The binder covers a surface made mostly of strands and their adjoining loops, where tryptophans and aliphatic side chains lie among charged groups. It belongs to the target, a DUF5348 domain-containing protein from Thermanaerothrix, possibly a single domain of it.

Target sequence: MGHRVEVILRTQGGRQLPWMVVHQGRVLPITEWGRAWVDWDGEHYLVRLEGQICELWHNTAETVWYLRDVAGSTHPA

Starting nanobody (VHH): QVQLVESGGGLVQAGGSLRLSCAASGSTSNILRQGWYRQAPGKQRELVATITSGGTIYYADSVKGRFTISRDNAKNTVYLQMNSLKPEDTAVYYCRHAMIRGLDLVDYWGQGTQVTVSS

This is the structural model for those sequences.
């Protein structure tokens, strides 16, 4: 489904937000933040990472972050 | 743009079954979630069941074990199989598709289909 990743958080206005993604030993900056929402399975963020639109998912039950590419989104919107 | 059309609602006796369908047309790429919601008179719309693009499923407690969500990607159709229906399941049922457009989430809703369960 997605890749298990680590996420570096930054506190902004009393909220913790994803700031950087650690994937395969590389620390990758998030360059754009999109829609964020909370669902039955955790917190979700649309972000741009390495030019690609991706979904970051913080699985509440596992306390683990997953990253997936958004299909058909390799081009800028 | 996406158009969602629900079908399969109607009147059924308690204990009976119905199968709702939600056919999608238009630009159906980048689906994040598909689901069913319902709204009874005087109540807020509530989530019934949802399925993610990866196939993970959630059911509201009130329908677990009785309702099954499924989809047929070839037909761009999502189904809700409703078994062991109770009068409290009476509501207008709405299909929802949440789709990713750029860095945003766009919700599409059907117009709803009435389900009435008589005692």
């Amino acid at each position: 489904m997605g890749h298990r990743v680590e996420v570096i958080l930054r506190t902004q206005g009393g909220r913790q937000l994803p700031w950087m993604v650690v994937h395969q030993g590389r620390v990758l900056p998030i360059t754009e933040w999109g829609r964020a929402w909370v669902d039955w399975d955790g917190e979700h963020y649309l972000v741009r990472l390495e030019g690609q639109i991706c979904e970051l998912w913080h699985n509440t039950a596992e306390t683990v972050w997953y990253l997936r590419d958004v299909a058909g989104s390799t081009h800028p919107a | 743009q996406v158009q969602l059309v629900e079908s399969g609602g109607g009147l059924v006796q308690a204990g009976g079954s119905l199968r709702l369908s939600c056919a999608a047309s238009g630009s159906t790429s980048n689906i994040l979630r598909q689901g069913w919601y319902r709204q009874a008179p005087g109540k807020q719309r509530e989530l019934v069941a949802t399925i993610t693009s990866g196939g993970t499923i959630y059911y509201a407690d009130s329908v677990k074990g009785r309702f099954t969500i499924s989809r047929d990607n070839a037909k761009n159709t999502v189904y809700l199989q409703m078994n062991s229906l109770k009068p409290e399941d009476t509501a207008v049922y709405y299909c929802r598709h949440a789709m990713i457009r750029g860095l945003d989430l766009v919700d599409y809703w059907g117009q709803g289909t009435q389900v009435t369960v008589s005692s």

Nothing here is measured in a lab: structures and outcomes alike are computed predictions. Residues are numbered sequentially along each chain, not by an antibody scheme. Each candidate is made from, and compared with, the best design so far, called the incumbent.

## Arg33 to Leu

Which way does binding move when binder Arg33 becomes Leu? It is predicted to deteriorate sharply. In CDR1, Arg33 forms a salt bridge with target Asp39. Leucine has no charge to offer, which probably explains why this candidate cannot be placed reliably on the target. Arg33 stays.

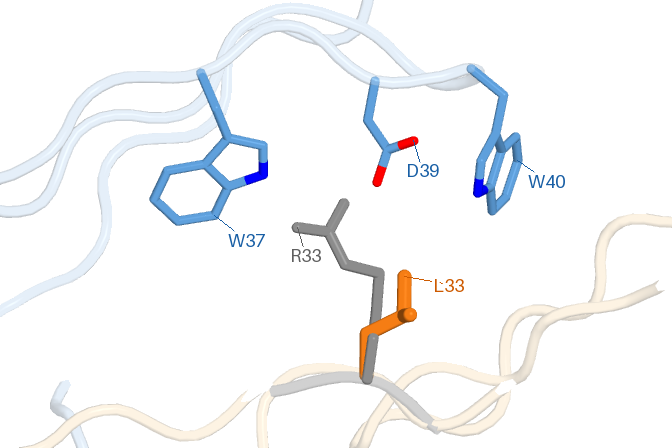
Arg33 to Leu, laid onto the earlier pose, with the old side chain gray, the new one orange, and target Trp37, Asp39 and Trp40 blue. Here and below, any dashes link polar atoms that lie close in one sampled model; a bond that most other predictions lack is treated as absent in the text.

## Asn30 to Gly

Does swapping Asn30 to Gly make the binder stickier? No, it is modelled as less sticky. This CDR1 asparagine rests against target Val70, and with glycine the docking becomes uncertain. Removing the side chain may cost that contact or loosen the loop, and the swap is dropped.

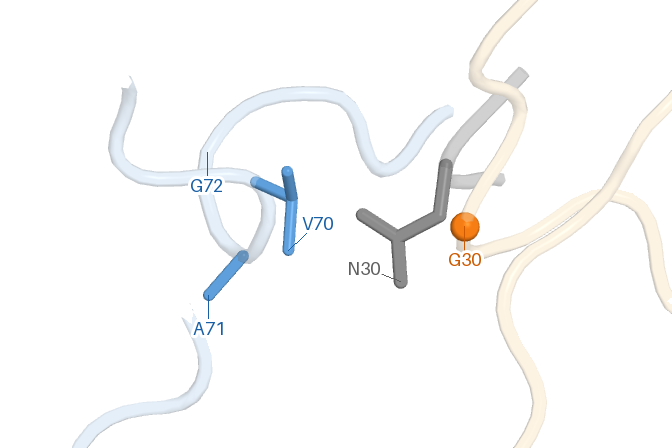
Asn30 to Gly, beside target Val70, Ala71 and Gly72.

## Leu103 to Ile

Where does a binder with Leu103 to Ile rank against the incumbent? Far below it in predicted binding. Leu103, in CDR3, nestles among target Glu32, Gly34, Leu46, Val47 and Ile53, while its backbone hydrogen-bonds to that of target Arg35. Isoleucine is just as greasy but branches nearer the backbone, and no dependable complex emerges. Shape seems to matter here, and leucine is kept.

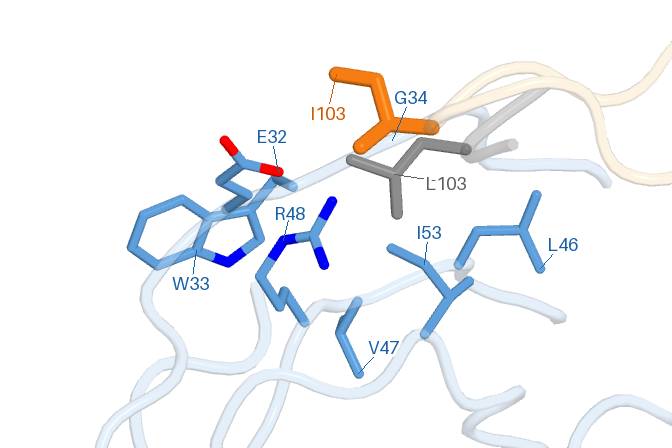
Leu103 to Ile, with target Gly34, Leu46, Val47 and Ile53.

## Asp104 to Leu

Is binding gained or reduced with binder Asp104 to Leu? Reduced, according to the prediction. This CDR3 aspartate pairs with the positive charge of target Arg35. Leucine cannot make that salt bridge, a likely reason for the decline, though its own contacts are unresolved. The incumbent stands.

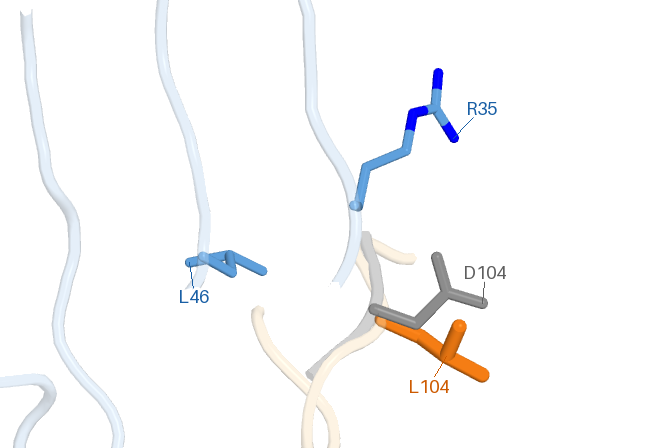
Asp104 to Leu, near target Arg35 and Leu46.

## Gly102 to Glu

Does the binder hold the target better with Gly102 to Glu? No, predicted binding is about the same. The CDR3 glycine only grazes target Ile53, whereas glutamate lies against it and forms a salt bridge with target Arg48. Binder Arg33 also gains a bridge to target Asp41. The added contacts bring no evident benefit, perhaps because stripping water from charges offsets their pairing. Gly102 remains.

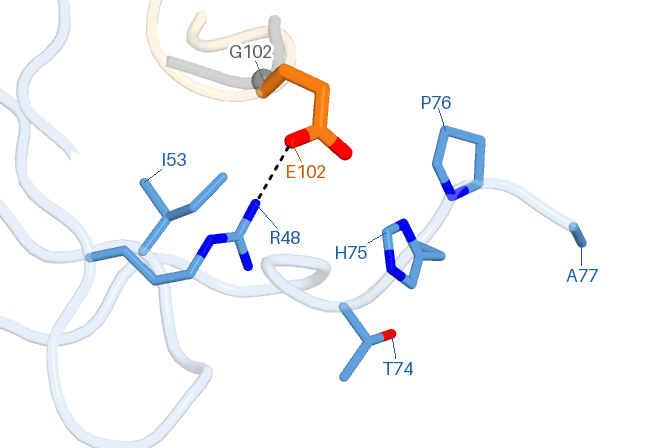
Gly102 to Glu, with target Arg48, Ile53 and Thr74 through Ala77.

## Leu103 to Arg

How does binding change when binder Leu103 becomes Arg? It is expected to deteriorate greatly. A long, charged side chain replaces the one that fits against target Leu46, Val47 and Ile53, and the binder finds no trustworthy position. That largely nonpolar patch presumably suits a charge poorly. The swap is discarded.

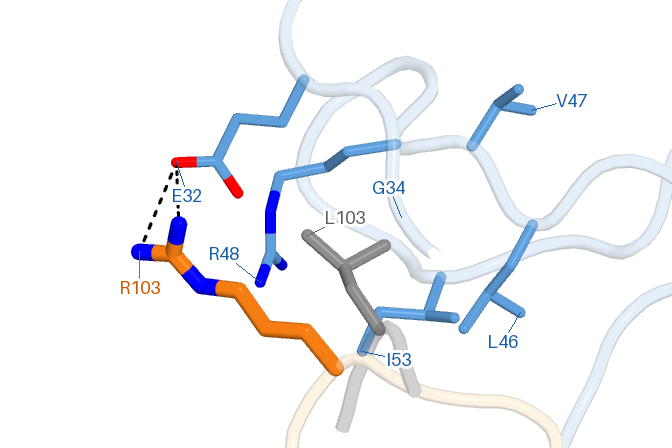
Leu103 to Arg, with target Glu32, Leu46, Arg48 and Ile53.

## Asn30 to Tyr and Arg33 to Tyr

Is the binder stickier with both Asn30 to Tyr and Arg33 to Tyr? No, it is computed to be much less sticky. Bulky rings replace the CDR1 residues that meet target Val70 and Asp39, leaving the arrangement in doubt. Losing the salt bridge would fit the result of Arg33 to Leu, but the two swaps cannot be judged separately. Neither is kept.

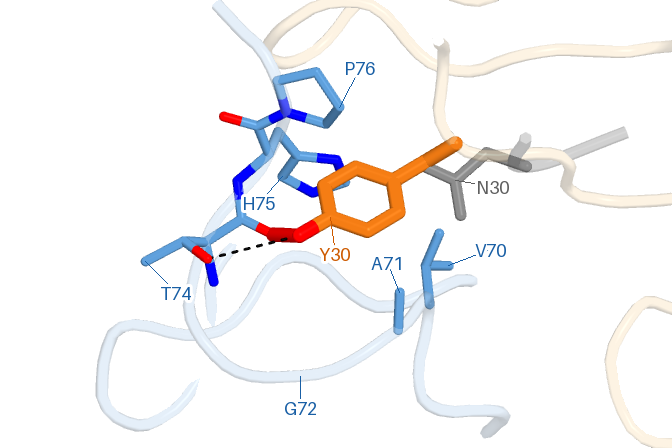
Asn30 to Tyr, near target Val70, Ala71, Gly72 and His75.

## Leu103 to Phe

How does a binder with Leu103 to Phe rank against the incumbent? Its predicted binding falls far below. Phenylalanine preserves the nonpolar character facing target Leu46 and Ile53, yet yields no convincing complex. Its broad, rigid ring may be awkward in a space that suits leucine. The incumbent is unchanged.

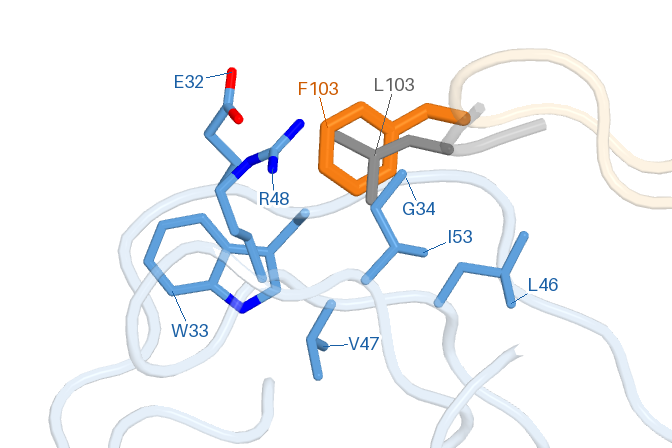
Leu103 to Phe, with target Glu32, Gly34, Leu46 and Ile53.

## Tyr58 to His and Gly102 to Ile

Does the binder gain or lose affinity with Tyr58 to His plus Gly102 to Ile? It is predicted to lose. Tyr58 in CDR2 leans on target Trp40, and Gly102 brushes target Ile53; where their replacements sit is unclear. The smaller, more polar histidine could cover the tryptophan less well, or isoleucine could restrict CDR3. Either might be responsible, and both are dropped.

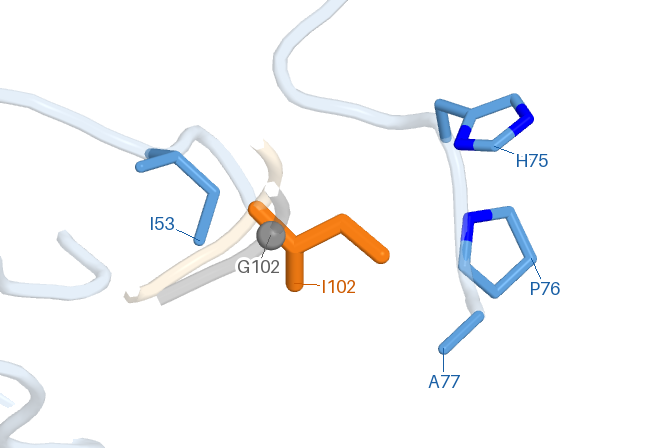
Gly102 to Ile, near target Ile53, His75, Pro76 and Ala77.

## Tyr58 to Phe

Is binding better with binder Tyr58 to Phe? No, it is modelled as about the same. Both rings lie against target Trp40, suggesting that the aromatic surface makes the contact and the hydroxyl adds little. The incumbent retains tyrosine.

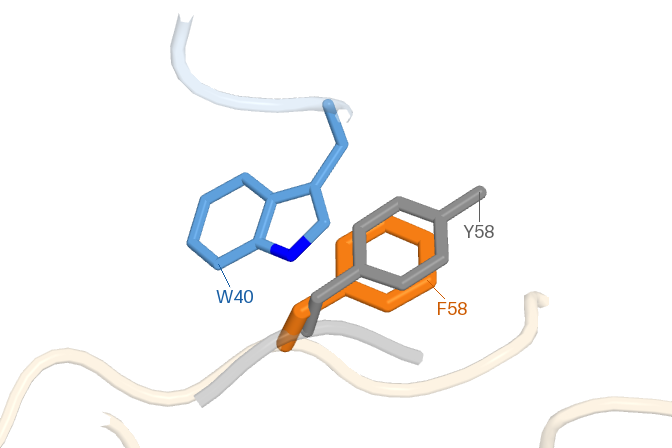
Tyr58 to Phe, beside target Trp40.

## Leu103 to Gly

In which direction does binder Leu103 to Gly shift binding? Steeply downward, in the prediction. Glycine could in principle keep the backbone hydrogen bond to target Arg35, but it has no side chain to set against target Leu46, Val47 and Ile53. The candidate has no well-defined placement, plausibly through lost packing and a floppier loop. Leucine stays.

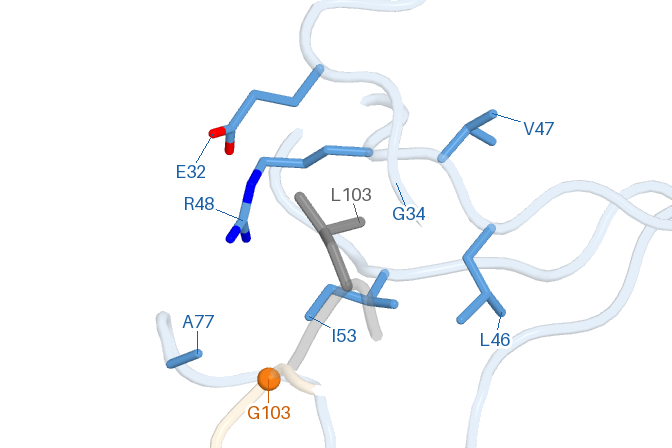
Leu103 to Gly, laid onto the earlier pose, with target Gly34, Leu46, Val47 and Ile53.

## Leu32 to Tyr

Does Leu32 to Tyr make the binder stickier? Yes, it is predicted to be stickier. This CDR1 leucine simply touches target Trp37. Tyrosine preserves that contact, reaches target His44 and hydrogen-bonds to target Trp37 and Asp39. A ring with a polar tip appears well matched to this mix of aromatic and acidic neighbours. The candidate becomes the incumbent.

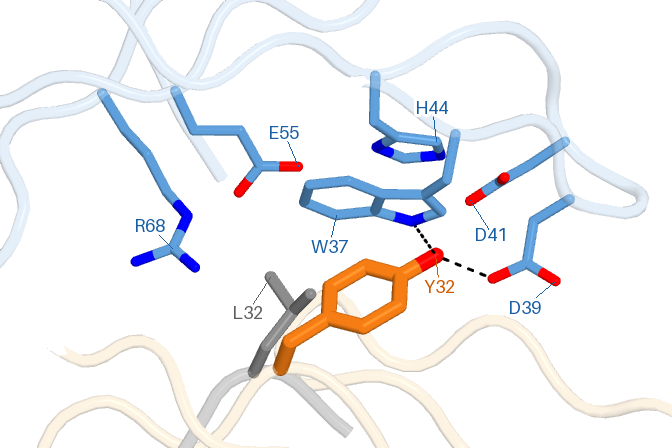
Leu32 to Tyr, with target Trp37, Asp39, His44 and Glu55.

## Thr56 to Lys

Where does Thr56 to Lys place the binder relative to the incumbent? Far above it in computed binding. Thr56, in CDR2, rests on target Trp40 in the starting design but only skims target Asp41 in the incumbent. Lysine makes no persistent contact with the target, so the contacts do not explain the gain. Longer-range attraction to the target's acidic residues is one possibility. Lys56 is carried forward with Tyr32.

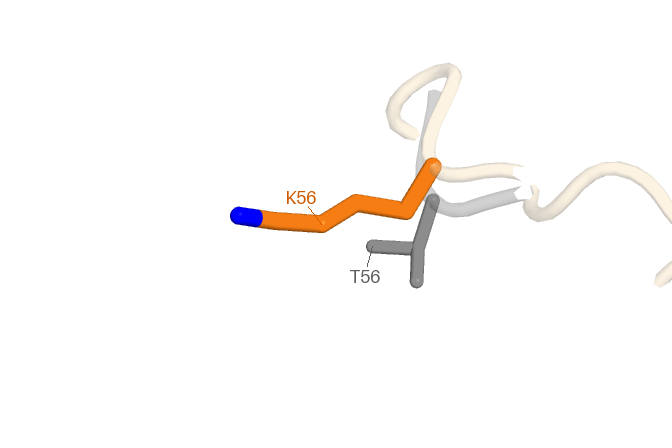
Thr56 to Lys, with the old binder laid onto the new pose and no target residue close enough to draw.

## Leu105 to Phe

Is binding gained or reduced when binder Leu105 becomes Phe? Predicted binding is greatly reduced. Leu105, in CDR3, lies against target Arg35 and Trp37 and makes a backbone hydrogen bond to that arginine. Phenylalanine keeps the packing but loses the bond.

Elsewhere, binder Tyr32 loses its hydrogen bond to target Asp39 and its contact with target His44, and binder Arg33 loses the bridge it makes to target Asp41 in the incumbent. Binder Thr52 newly touches target Trp40. The larger ring seems to shift the binder in this setting, and the candidate is set aside.

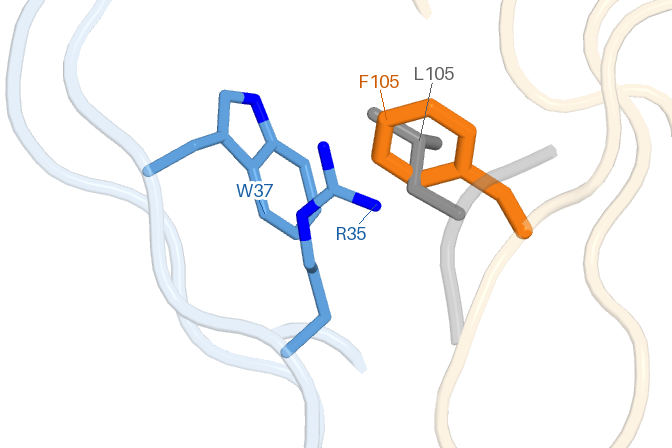
Leu105 to Phe, beside target Arg35 and Trp37.

## Leu103 to Phe alongside Tyr32 and Lys56

Does the binder, now carrying Tyr32 and Lys56, bind better with Leu103 to Phe? No, it is expected to bind worse. This time the complex is well defined: phenylalanine keeps leucine's partners and the backbone bond to target Arg35, and also reaches target Arg48. Those contacts do not account for the decline, though a strained fit could. Leu103 is retained.

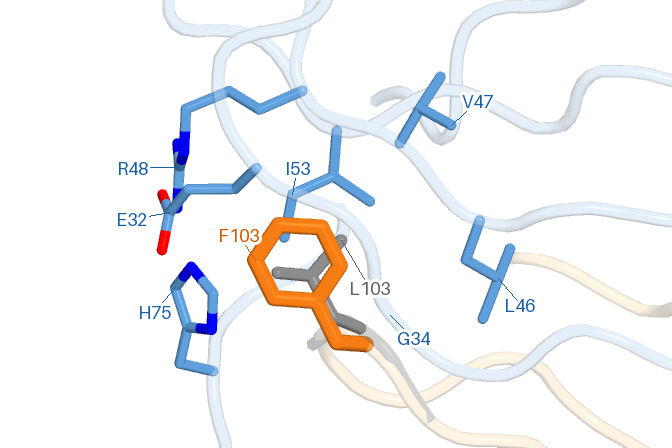
Leu103 to Phe, with target Leu46, Arg48, Ile53 and His75.

## Thr52 to Glu and Leu105 to Phe

What happens to binding when the binder takes both Thr52 to Glu and Leu105 to Phe? It is predicted to improve. Thr52 in CDR2 has no lasting partner, whereas glutamate forms a salt bridge with target Arg68. Phe105 sits against target Arg35 and Trp37, now with the backbone hydrogen bond intact.

Binder Tyr32 trades its hydrogen bond to target Trp37 for one to target Glu55, and the binder's framework Leu47 meets target Trp40. Binder Asn30 lets go of target Val70 and Ala71, while binder Arg33 comes close to the like charge of target Arg68. Since Phe105 alone does badly on the same incumbent, Glu52 evidently rescues it, perhaps through the new bridge. Whether Phe105 adds anything to Glu52 is untested. Both swaps enter the incumbent.

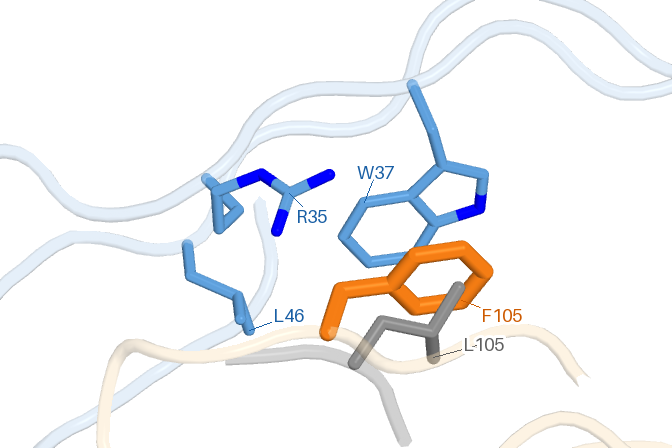
Leu105 to Phe, with target Arg35, Trp37 and Leu46.

## Leu103 to Asn and Phe105 to Val

Do Leu103 to Asn and Phe105 to Val make the binder stickier? No, it is modelled as far less sticky. Asparagine brings a polar amide to the position facing target Leu46 and Ile53, and valine offers less surface to target Arg35 and Trp37. No reliable docking results, and either swap could contribute. Both are rejected.

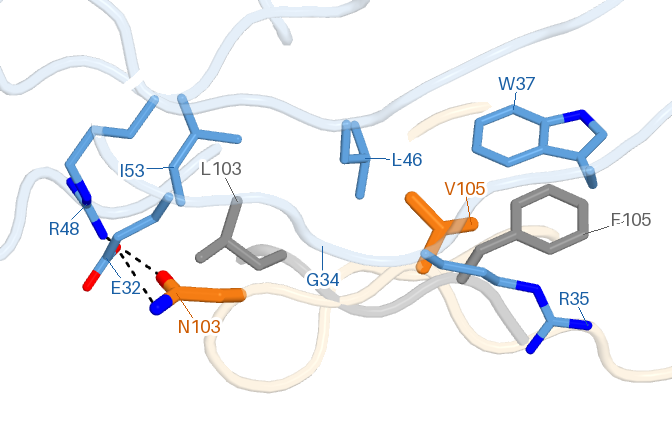
Leu103 to Asn and Phe105 to Val, with target Arg35, Trp37, Leu46 and Ile53.

## What the predictions favor

The best design carries Leu32 to Tyr, Thr52 to Glu, Thr56 to Lys and Leu105 to Phe, and is predicted to bind far better than the start, with a confidently modelled interface.

Final sequence: QVQLVESGGGLVQAGGSLRLSCAASGSTSNIYRQGWYRQAPGKQRELVATIESGGKIYYADSVKGRFTISRDNAKNTVYLQMNSLKPEDTAVYYCRHAMIRGLDFVDYWGQGTQVTVSS

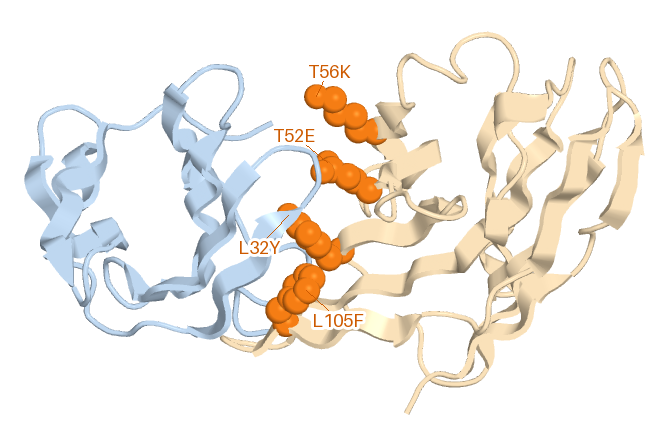
The whole final complex, with the target pale blue, the binder pale orange and the side chains that differ from the start as orange spheres.

In the binder's CDR3, the predictions favor leucine at 103, seated against target Leu46, Val47 and Ile53. Beside it, they favor an acid at 104 for target Arg35, and a nonpolar residue at 105 that covers target Trp37 while preserving the backbone bond to Arg35. Binder Ile100 adds nonpolar contact and binder Arg96 pairs with target Asp39, though neither is varied.

In CDR1, they favor tyrosine at 32 for both packing and hydrogen bonding, and arginine at 33 for target Asp39 and Asp41. In CDR2, they favor tyrosine or phenylalanine at 58 against target Trp40, glutamate at 52 for target Arg68, and lysine at 56, despite its lack of a direct partner.

They argue against reshaping, shrinking or charging binder Leu103, removing the charges at 33 and 104, placing glycine at 30, and introducing Phe105 without Glu52. Extra contacts alone do not promise better predicted binding on this target.